# Shaping a nanobody against an acylphosphatase

## The target and its site

The target is an acylphosphatase from an unclassified Geomicrobium, and the binder is a nanobody, numbered here sequentially along its chain.

Target sequence: MIIKKQMVASGRVQGVGFRQFVYEEAKKHHLYGSVRNRNDGAVDIEVEGTNEKVTEWVTRIKQGNGFSEIRELTSQETDEINHNKTFSIRYD

Starting nanobody: EVQLVESGGGLVQAGESLRLSCAASGSITSIDEMGWYRQPPGKQREGVAAIFPGDIIRYAESVKGRFAISKANAKNTVYLQMNSLRPEDTAVYYCKVGNELESYWGQGTQVTVSS

Folding the sequences together gives this model.
Amino acid sequence: MIIKKQMVASGRVQGVGFRQFVYEEAKKHHLYGSVRNRNDGAVDIEVEGTNEKVTEWVTRIKQGNGFSEIRELTSQETDEINHNKTFSIRYD
Amino acid sequence: EVQLVESGGGLVQAGESLRLSCAASGSITSIDEMGWYRQPPGKQREGVAAIFPGDIIRYAESVKGRFAISKANAKNTVYLQMNSLRPEDTAVYYCKVGNELESYWGQGTQVTVSS
Repeated sequence: MIIKKQMVASGRVQGVGFRQFVYEEAKKHHLYGSVRNRNDGAVDIEVEGTNEKVTEWVTRIKQGNGFSEIRELTSQETDEINHNKTFSIRYD
Repeated sequence: EVQLVESGGGLVQAGESLRLSCAASGSITSIDEMGWYRQPPGKQREGVAAIFPGDIIRYAESVKGRFAISKANAKNTVYLQMNSLRPEDTAVYYCKVGNELESYWGQGTQVTVSS
């Protein structure tokens, strides 16, 4: 089953290599979507993939890269993610 | 092209110290991170110590107070002083230099701490 989610990660998630970590793990799990920094210090994440792979990936990014710490990760289903069959780091 | 030259690994007894160094050469578009990661046996690679933009230094909790990272900007070299080593510090240690789009990794150097 393919699921589509929009998430917001807060905590020590900017300036610690988190976007690259999220991107690299998404590629390993064959997920599509994007990750970008927000102006308020949180990180926006869009993800599309099988429920199994998204769940595995969420578990991995919550463990962190050794420097990041997610204090809160909110998630909601979404109808549309514009990813062009890739996962990207956005800077807009 | 970017080349990373690591040195300083080896076998030591618990409580001893090691100093790792990593010199980066070549062209790098921009540097957001210079640091050290490690991969313990059977585990995922994880961050140990890194210098981020604004010279912000971060350490993994397990090494805080024992390890110290520093850099020599003129040489594009990053160092990791590892004091009070423990058997759980045993891992392959990797140097990383780069940014979110291009990152370069050293070949890894083995650090083994025996009890």

The target site combines helix residues (Arg19, Gln20, Tyr23, Glu24, Arg60), a strand residue (Ile89) and loops (Arg12, Gly15 to Gly17, Asn65 to Phe67, Tyr91). All structures and outcomes here are computed predictions, untested by experiment.

Each variant carries substitutions in the binder and is compared with the reference, the best design so far, which is initially the starting nanobody.

## Lysine 96 to arginine, glutamate 100 to glutamine

In the binder's CDR3 loop, Lys96 hydrogen-bonds to target Gln20, while Glu100 makes a salt bridge with target Arg19 and a hydrogen bond to Tyr91. The variant is predicted to bind worse. Arg96 pairs with target Glu24, and Gln100 stays against Tyr91 but loses Arg19. The new salt bridge may not repay the lost one.

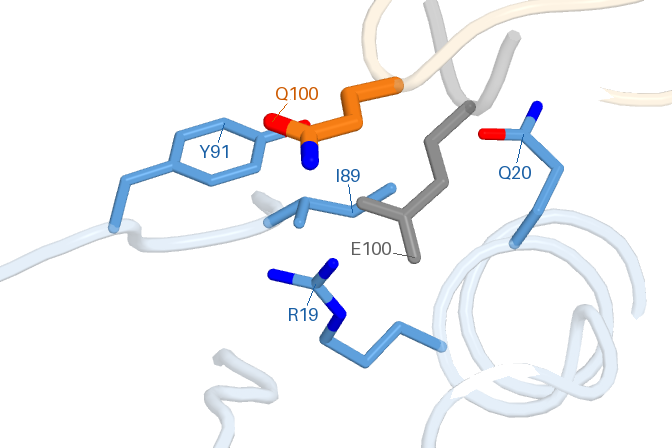
Glutamate 100 to glutamine near target Arg19 and Tyr91, with the old side chain gray, the new one orange and target residues blue. These views use one predicted model apiece and draw its polar contacts as dashes; the text counts only contacts that most of the models share.

## Arginine 58 to tyrosine, glutamate 100 to serine

Arg58, in CDR2, lies against target Val16, Phe67 and the like-charged Arg12; Glu100 pairs with Arg19. Predicted binding is greatly reduced. The variant has no reliable placement, so any relief of charge repulsion is apparently outweighed.

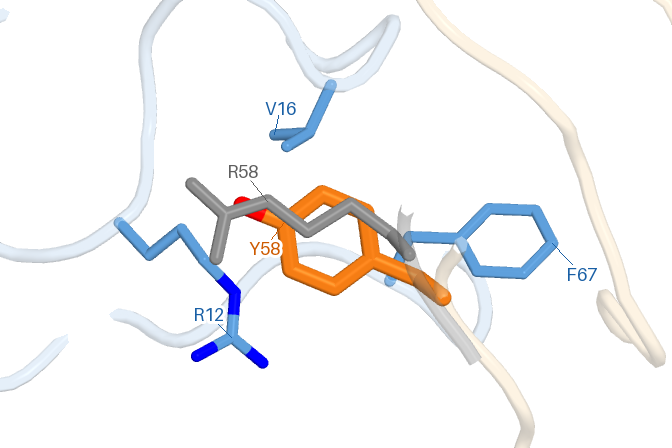
Arginine 58 to tyrosine beside target Arg12, Val16 and Phe67.

## Arginine 58 to histidine, lysine 96 to glycine

Arg58 covers target Val16 and Phe67, and Lys96 bonds to target Gln20. This pair comes out far behind in the prediction. Its position is uncertain, perhaps because shorter residues weaken two separate parts of the interface.

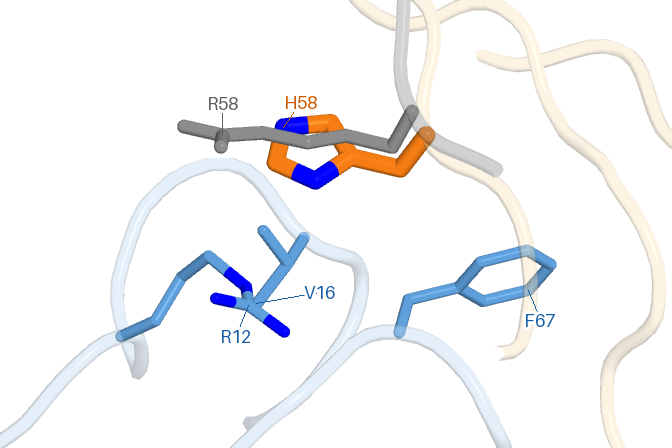
Arginine 58 to histidine near target Arg12, Val16 and Phe67.

## Glutamate 33 to tyrosine, phenylalanine 52 to tyrosine

Glu33, in CDR1, grazes target Phe67, while Phe52, in CDR2, rests on Gly15, Val16 and Phe67. The substitutions are predicted to impair binding severely. No dependable complex emerges; a new ring and an added hydroxyl might crowd this largely nonpolar patch.

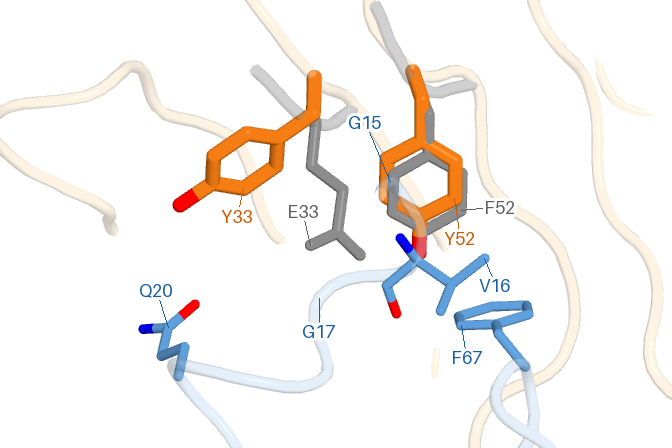
Tyrosines 33 and 52, laid onto the earlier pose, near target Gly15, Val16 and Phe67.

## Phenylalanine 52 to methionine, glutamate 100 to aspartate

Phe52 sits on the target's nonpolar patch, and Glu100 reaches target Arg19 and Tyr91. The variant is predicted to bind worse. Its docking is uncertain, and the cost could come from losing the flat ring, shortening the acid, or both.

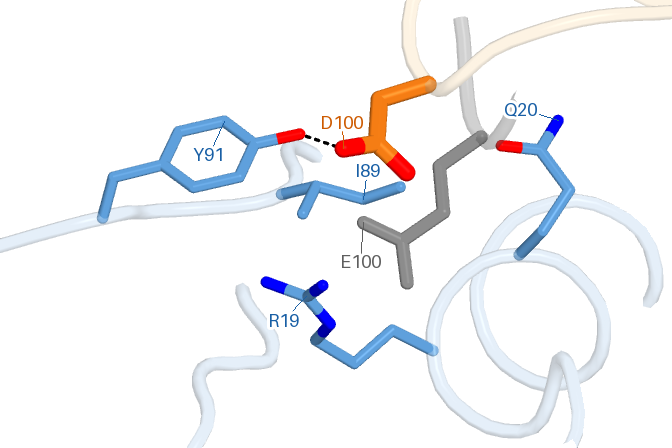
Glutamate 100 to aspartate near target Arg19 and Tyr91.

## Asparagine 99 to leucine, serine 103 to phenylalanine

Within CDR3, Asn99 only brushes target Gln20, and Ser103 hydrogen-bonds to it. Predicted binding is improved, and this variant becomes the reference.

Leu99 remains peripheral, but Phe103 lies across target Gln20, Tyr23 and Glu24. The binder's framework Trp105 gains packing and a hydrogen bond with Glu24, while Glu100 gives up Arg19 and gains a backbone hydrogen bond to Tyr91. Broader coverage of the helix plausibly explains the gain, though neither substitution is tested alone.

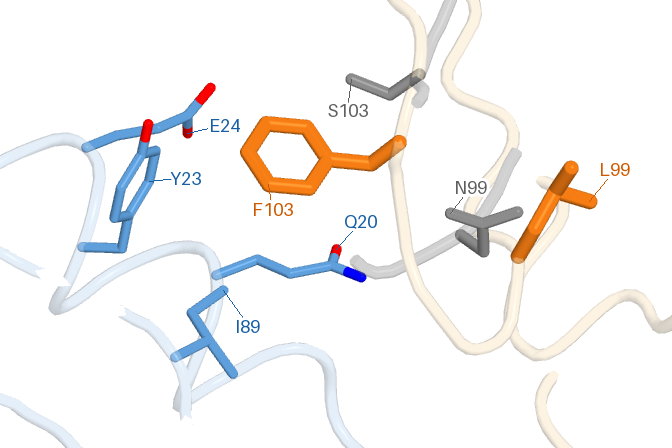
Serine 103 to phenylalanine and asparagine 99 to leucine near target Gln20, Tyr23 and Glu24.

## Leucine 99 to asparagine, leucine 101 to histidine

Leu99 skims target Gln20, and its CDR3 neighbor Leu101 leans on target Tyr91. Predicted binding is essentially unchanged, so the reference stays. Asn99 and His101 keep the same contacts, suggesting that neither position needs leucine.

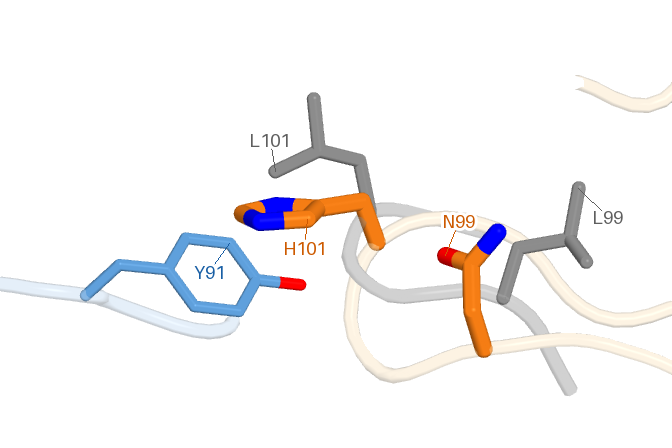
Leucine 101 to histidine and leucine 99 to asparagine, with target Tyr91.

## Phenylalanine 52 to glycine, phenylalanine 103 to histidine

Phe52 covers target Gly15, Val16 and Phe67, while Phe103 covers the helix around Tyr23. The variant falls far behind in the prediction. It cannot be placed with confidence. Glycine probably leaves a gap over the nonpolar patch, although histidine may also contribute.

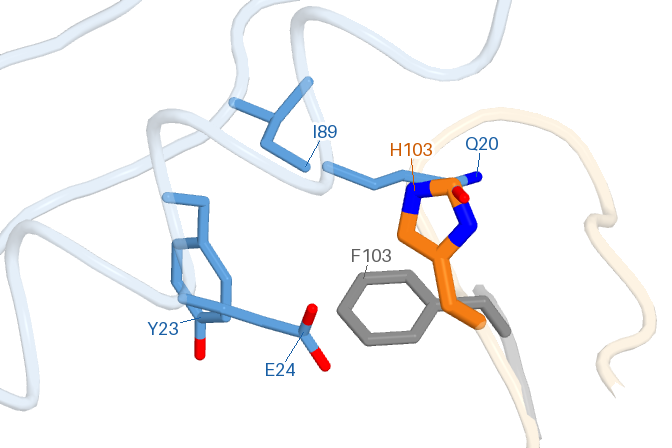
Phenylalanine 103 to histidine, laid onto the earlier pose, near target Gln20, Tyr23 and Glu24.

## Leucine 101 to asparagine, phenylalanine 103 to glycine

Leu101 contacts target Tyr91, and Phe103 spans target Gln20, Tyr23 and Glu24. The prediction puts this variant about level with the reference, which is retained.

Gly103 hardly reaches the target, but Asn101 both packs against and hydrogen-bonds to Tyr91, and binder Glu102 gains a backbone hydrogen bond to Gln20. These bonds may offset the missing ring, which is evidently not indispensable.

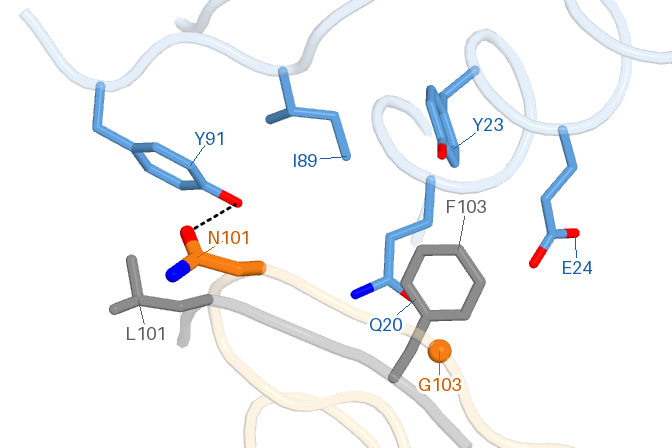
Phenylalanine 103 to glycine and leucine 101 to asparagine near target Gln20, Tyr23 and Tyr91.

## Leucine 99 to asparagine, glutamate 100 to aspartate

Leu99 has only a glancing contact with target Gln20, and Glu100 holds target Tyr91 through a backbone hydrogen bond. The variant is predicted to bind better and becomes the reference, carrying Phe103 forward.

Asp100 restores the salt bridge to target Arg19, hydrogen-bonds to Gln20 and Tyr91, and nestles against Ile89 and Tyr91. Since Asn99 stays marginal, the shorter acid is the likelier source of the gain. Aspartate fared differently alongside Met52 and Ser103, so its value may depend on the rest of the binder.

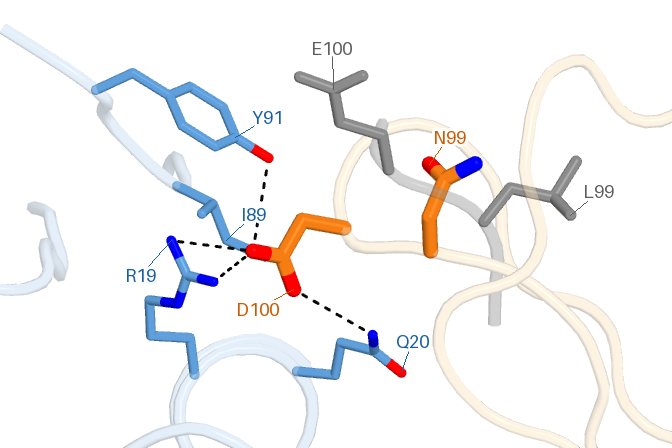
Glutamate 100 to aspartate and leucine 99 to asparagine near target Arg19, Gln20 and Tyr91, with the old binder laid onto the new pose.

## Asparagine 99 to tryptophan, aspartate 100 to tryptophan

Asn99 sits at the edge of target Gln20, while Asp100 links Arg19, Gln20, Ile89 and Tyr91. Predicted binding drops sharply. Trp99 finds no stable partner and Trp100 merely grazes Tyr91; binder Arg58 and Phe103 also lose some packing. Bulky neutral rings seem unable to replace a compact charged group here.

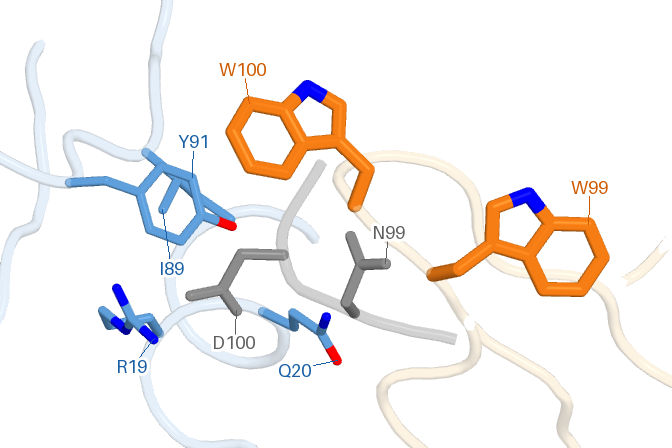
Tryptophans replacing asparagine 99 and aspartate 100 near target Arg19, Gln20 and Tyr91.

## Phenylalanine 52 to leucine, arginine 58 to tyrosine

Both original residues press on target Val16 and Phe67. The variant is predicted to bind much worse. No trustworthy arrangement appears, which suggests that this patch needs a particular shape as well as hydrophobicity.

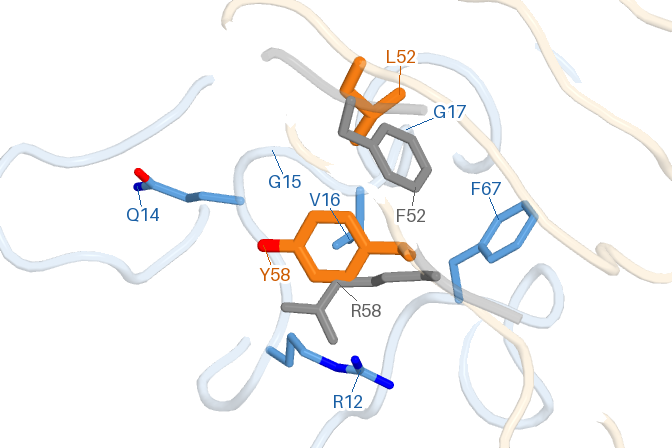
Arginine 58 to tyrosine and phenylalanine 52 to leucine near target Arg12, Val16 and Phe67.

## Asparagine 99 to glutamine, aspartate 100 to glycine

Asn99 lightly touches target Gln20, and Asp100 bonds to target Arg19, Gln20 and Tyr91. The pair is predicted to impair binding greatly. Neither new residue holds a lasting contact, and binder Phe103 and Trp105 lose packing on the helix. Asp100 may therefore help seat the whole loop.

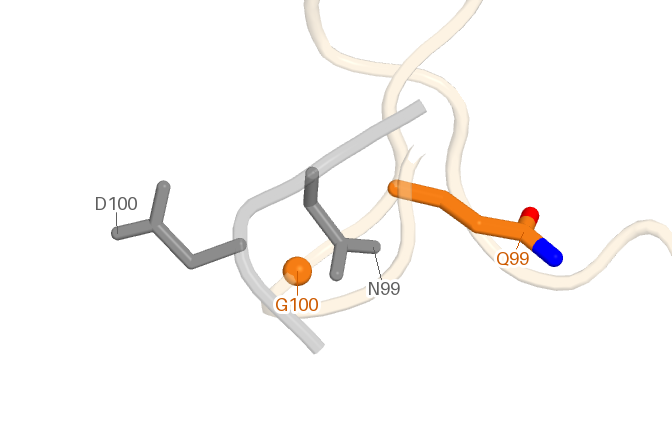
Aspartate 100 to glycine and asparagine 99 to glutamine, with the old binder laid onto the new pose.

## Arginine 58 to serine, asparagine 99 to aspartate

Arg58 lies along target Arg12, Val16 and Phe67, while Asn99 brushes Gln20. This variant comes out behind in the prediction. Ser58 hydrogen-bonds to Arg12 and keeps Phe67 but no longer covers Val16; Asp99 remains peripheral. The long side chain's packing may be worth more than the new bond.

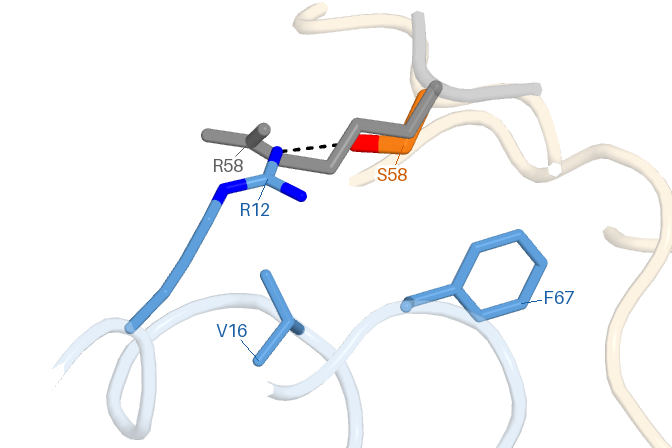
Arginine 58 to serine beside target Arg12, Val16 and Phe67.

## Arginine 58 to serine, aspartate 100 to serine

Arg58 rests on the target's Val16 and Phe67, and Asp100 pairs with its Arg19. Predicted binding is greatly reduced. The complex is poorly defined, and because the previous variant stayed docked with Ser58, losing the acid probably adds to the damage.

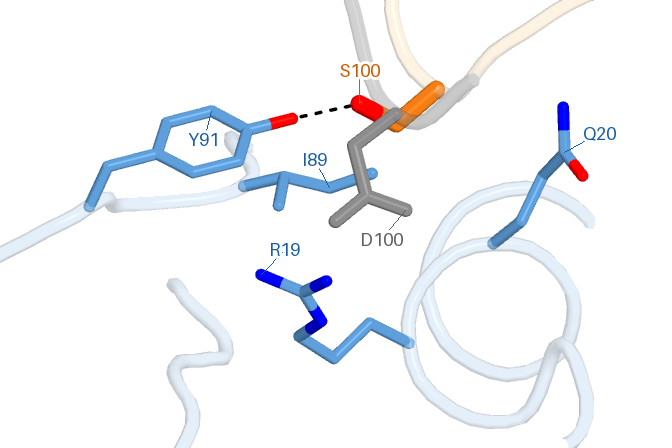
Aspartate 100 to serine near target Arg19, Gln20 and Tyr91.

## Asparagine 99 to glycine, phenylalanine 103 to glutamate

Asn99 skirts target Gln20, and Phe103 lies over Gln20, Tyr23 and Glu24. The variant is predicted to bind far worse. With no secure placement to inspect, the cause is unclear: Glu103 could repel target Glu24, and Gly99 could loosen the loop.

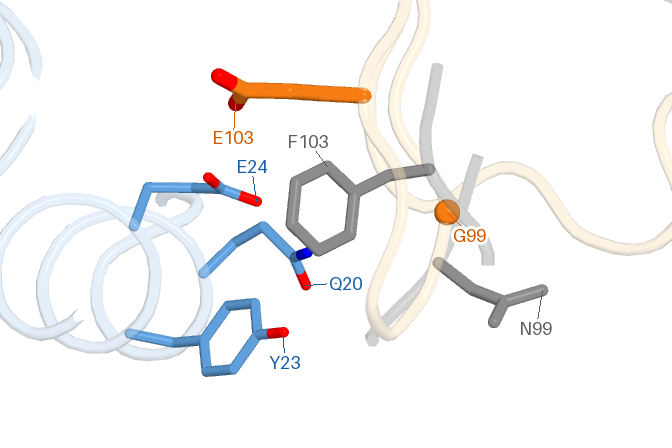
Phenylalanine 103 to glutamate and asparagine 99 to glycine near target Gln20, Tyr23 and Glu24.

## Glutamate 33 to proline, leucine 101 to phenylalanine

Glu33 makes faint contact with target Gly17, Gln20 and Phe67, and Leu101 leans on Tyr91. The prediction places this variant far behind. Phe101 keeps Tyr91, while Pro33 has no persistent contact. Binder Lys96 gains a salt bridge to target Glu24, and Arg58 slips off Arg12. These contacts hardly explain so large a loss; proline may distort the backbone.

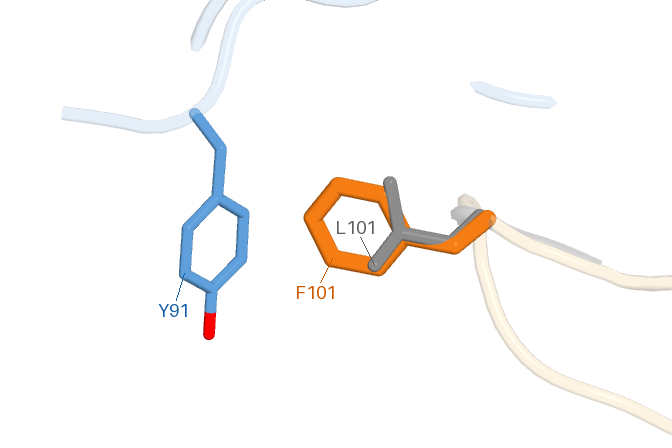
Leucine 101 to phenylalanine beside target Tyr91.

## What this target wants from a binder

The best design differs from the start by glutamate 100 to aspartate and serine 103 to phenylalanine. It is predicted to bind far better, with moderate confidence in the modelled interface.

Final nanobody: EVQLVESGGGLVQAGESLRLSCAASGSITSIDEMGWYRQPPGKQREGVAAIFPGDIIRYAESVKGRFAISKANAKNTVYLQMNSLRPEDTAVYYCKVGNDLEFYWGQGTQVTVSS

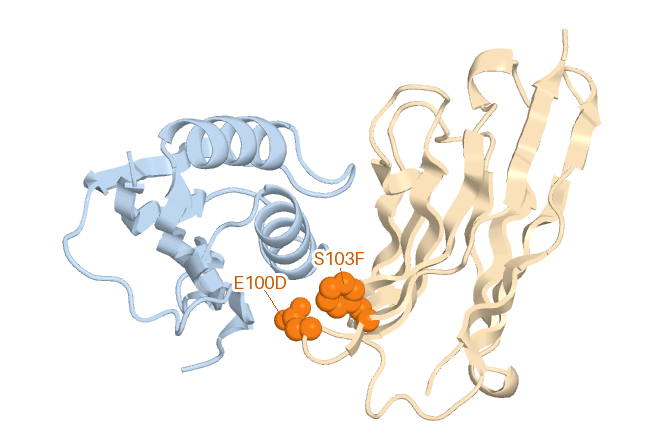
The final complex, with the target pale blue, the binder pale orange and the changed side chains as orange spheres.

The predictions favor a well-fitted cover over target Val16 and Phe67. Binder Phe52 and Arg58 supply it, with Tyr37 and Ala50 also against Phe67. Every variant replacing the ring at 52 or the long side chain at 58 falls behind, although always with a second substitution. Nearby, the binder's framework meets target Arg60 through Gln44 and Arg45, and Asn65 through the Gly47 backbone.

In CDR3, the predictions favor a short acid at 100, facing target Arg19, Gln20 and Tyr91. Along the helix, binder Lys96 bonds to Gln20, Trp105 engages Glu24, and Phe103 adds packing that hydrogen bonds elsewhere may replace. Position 99 accepts asparagine or leucine, and 101 accepts leucine, histidine or asparagine in the combinations tried.

The predictions argue against stripping the charge from 100, reshaping 52 or 58 and, more tentatively, placing an acid at 103 or a tyrosine or proline at 33.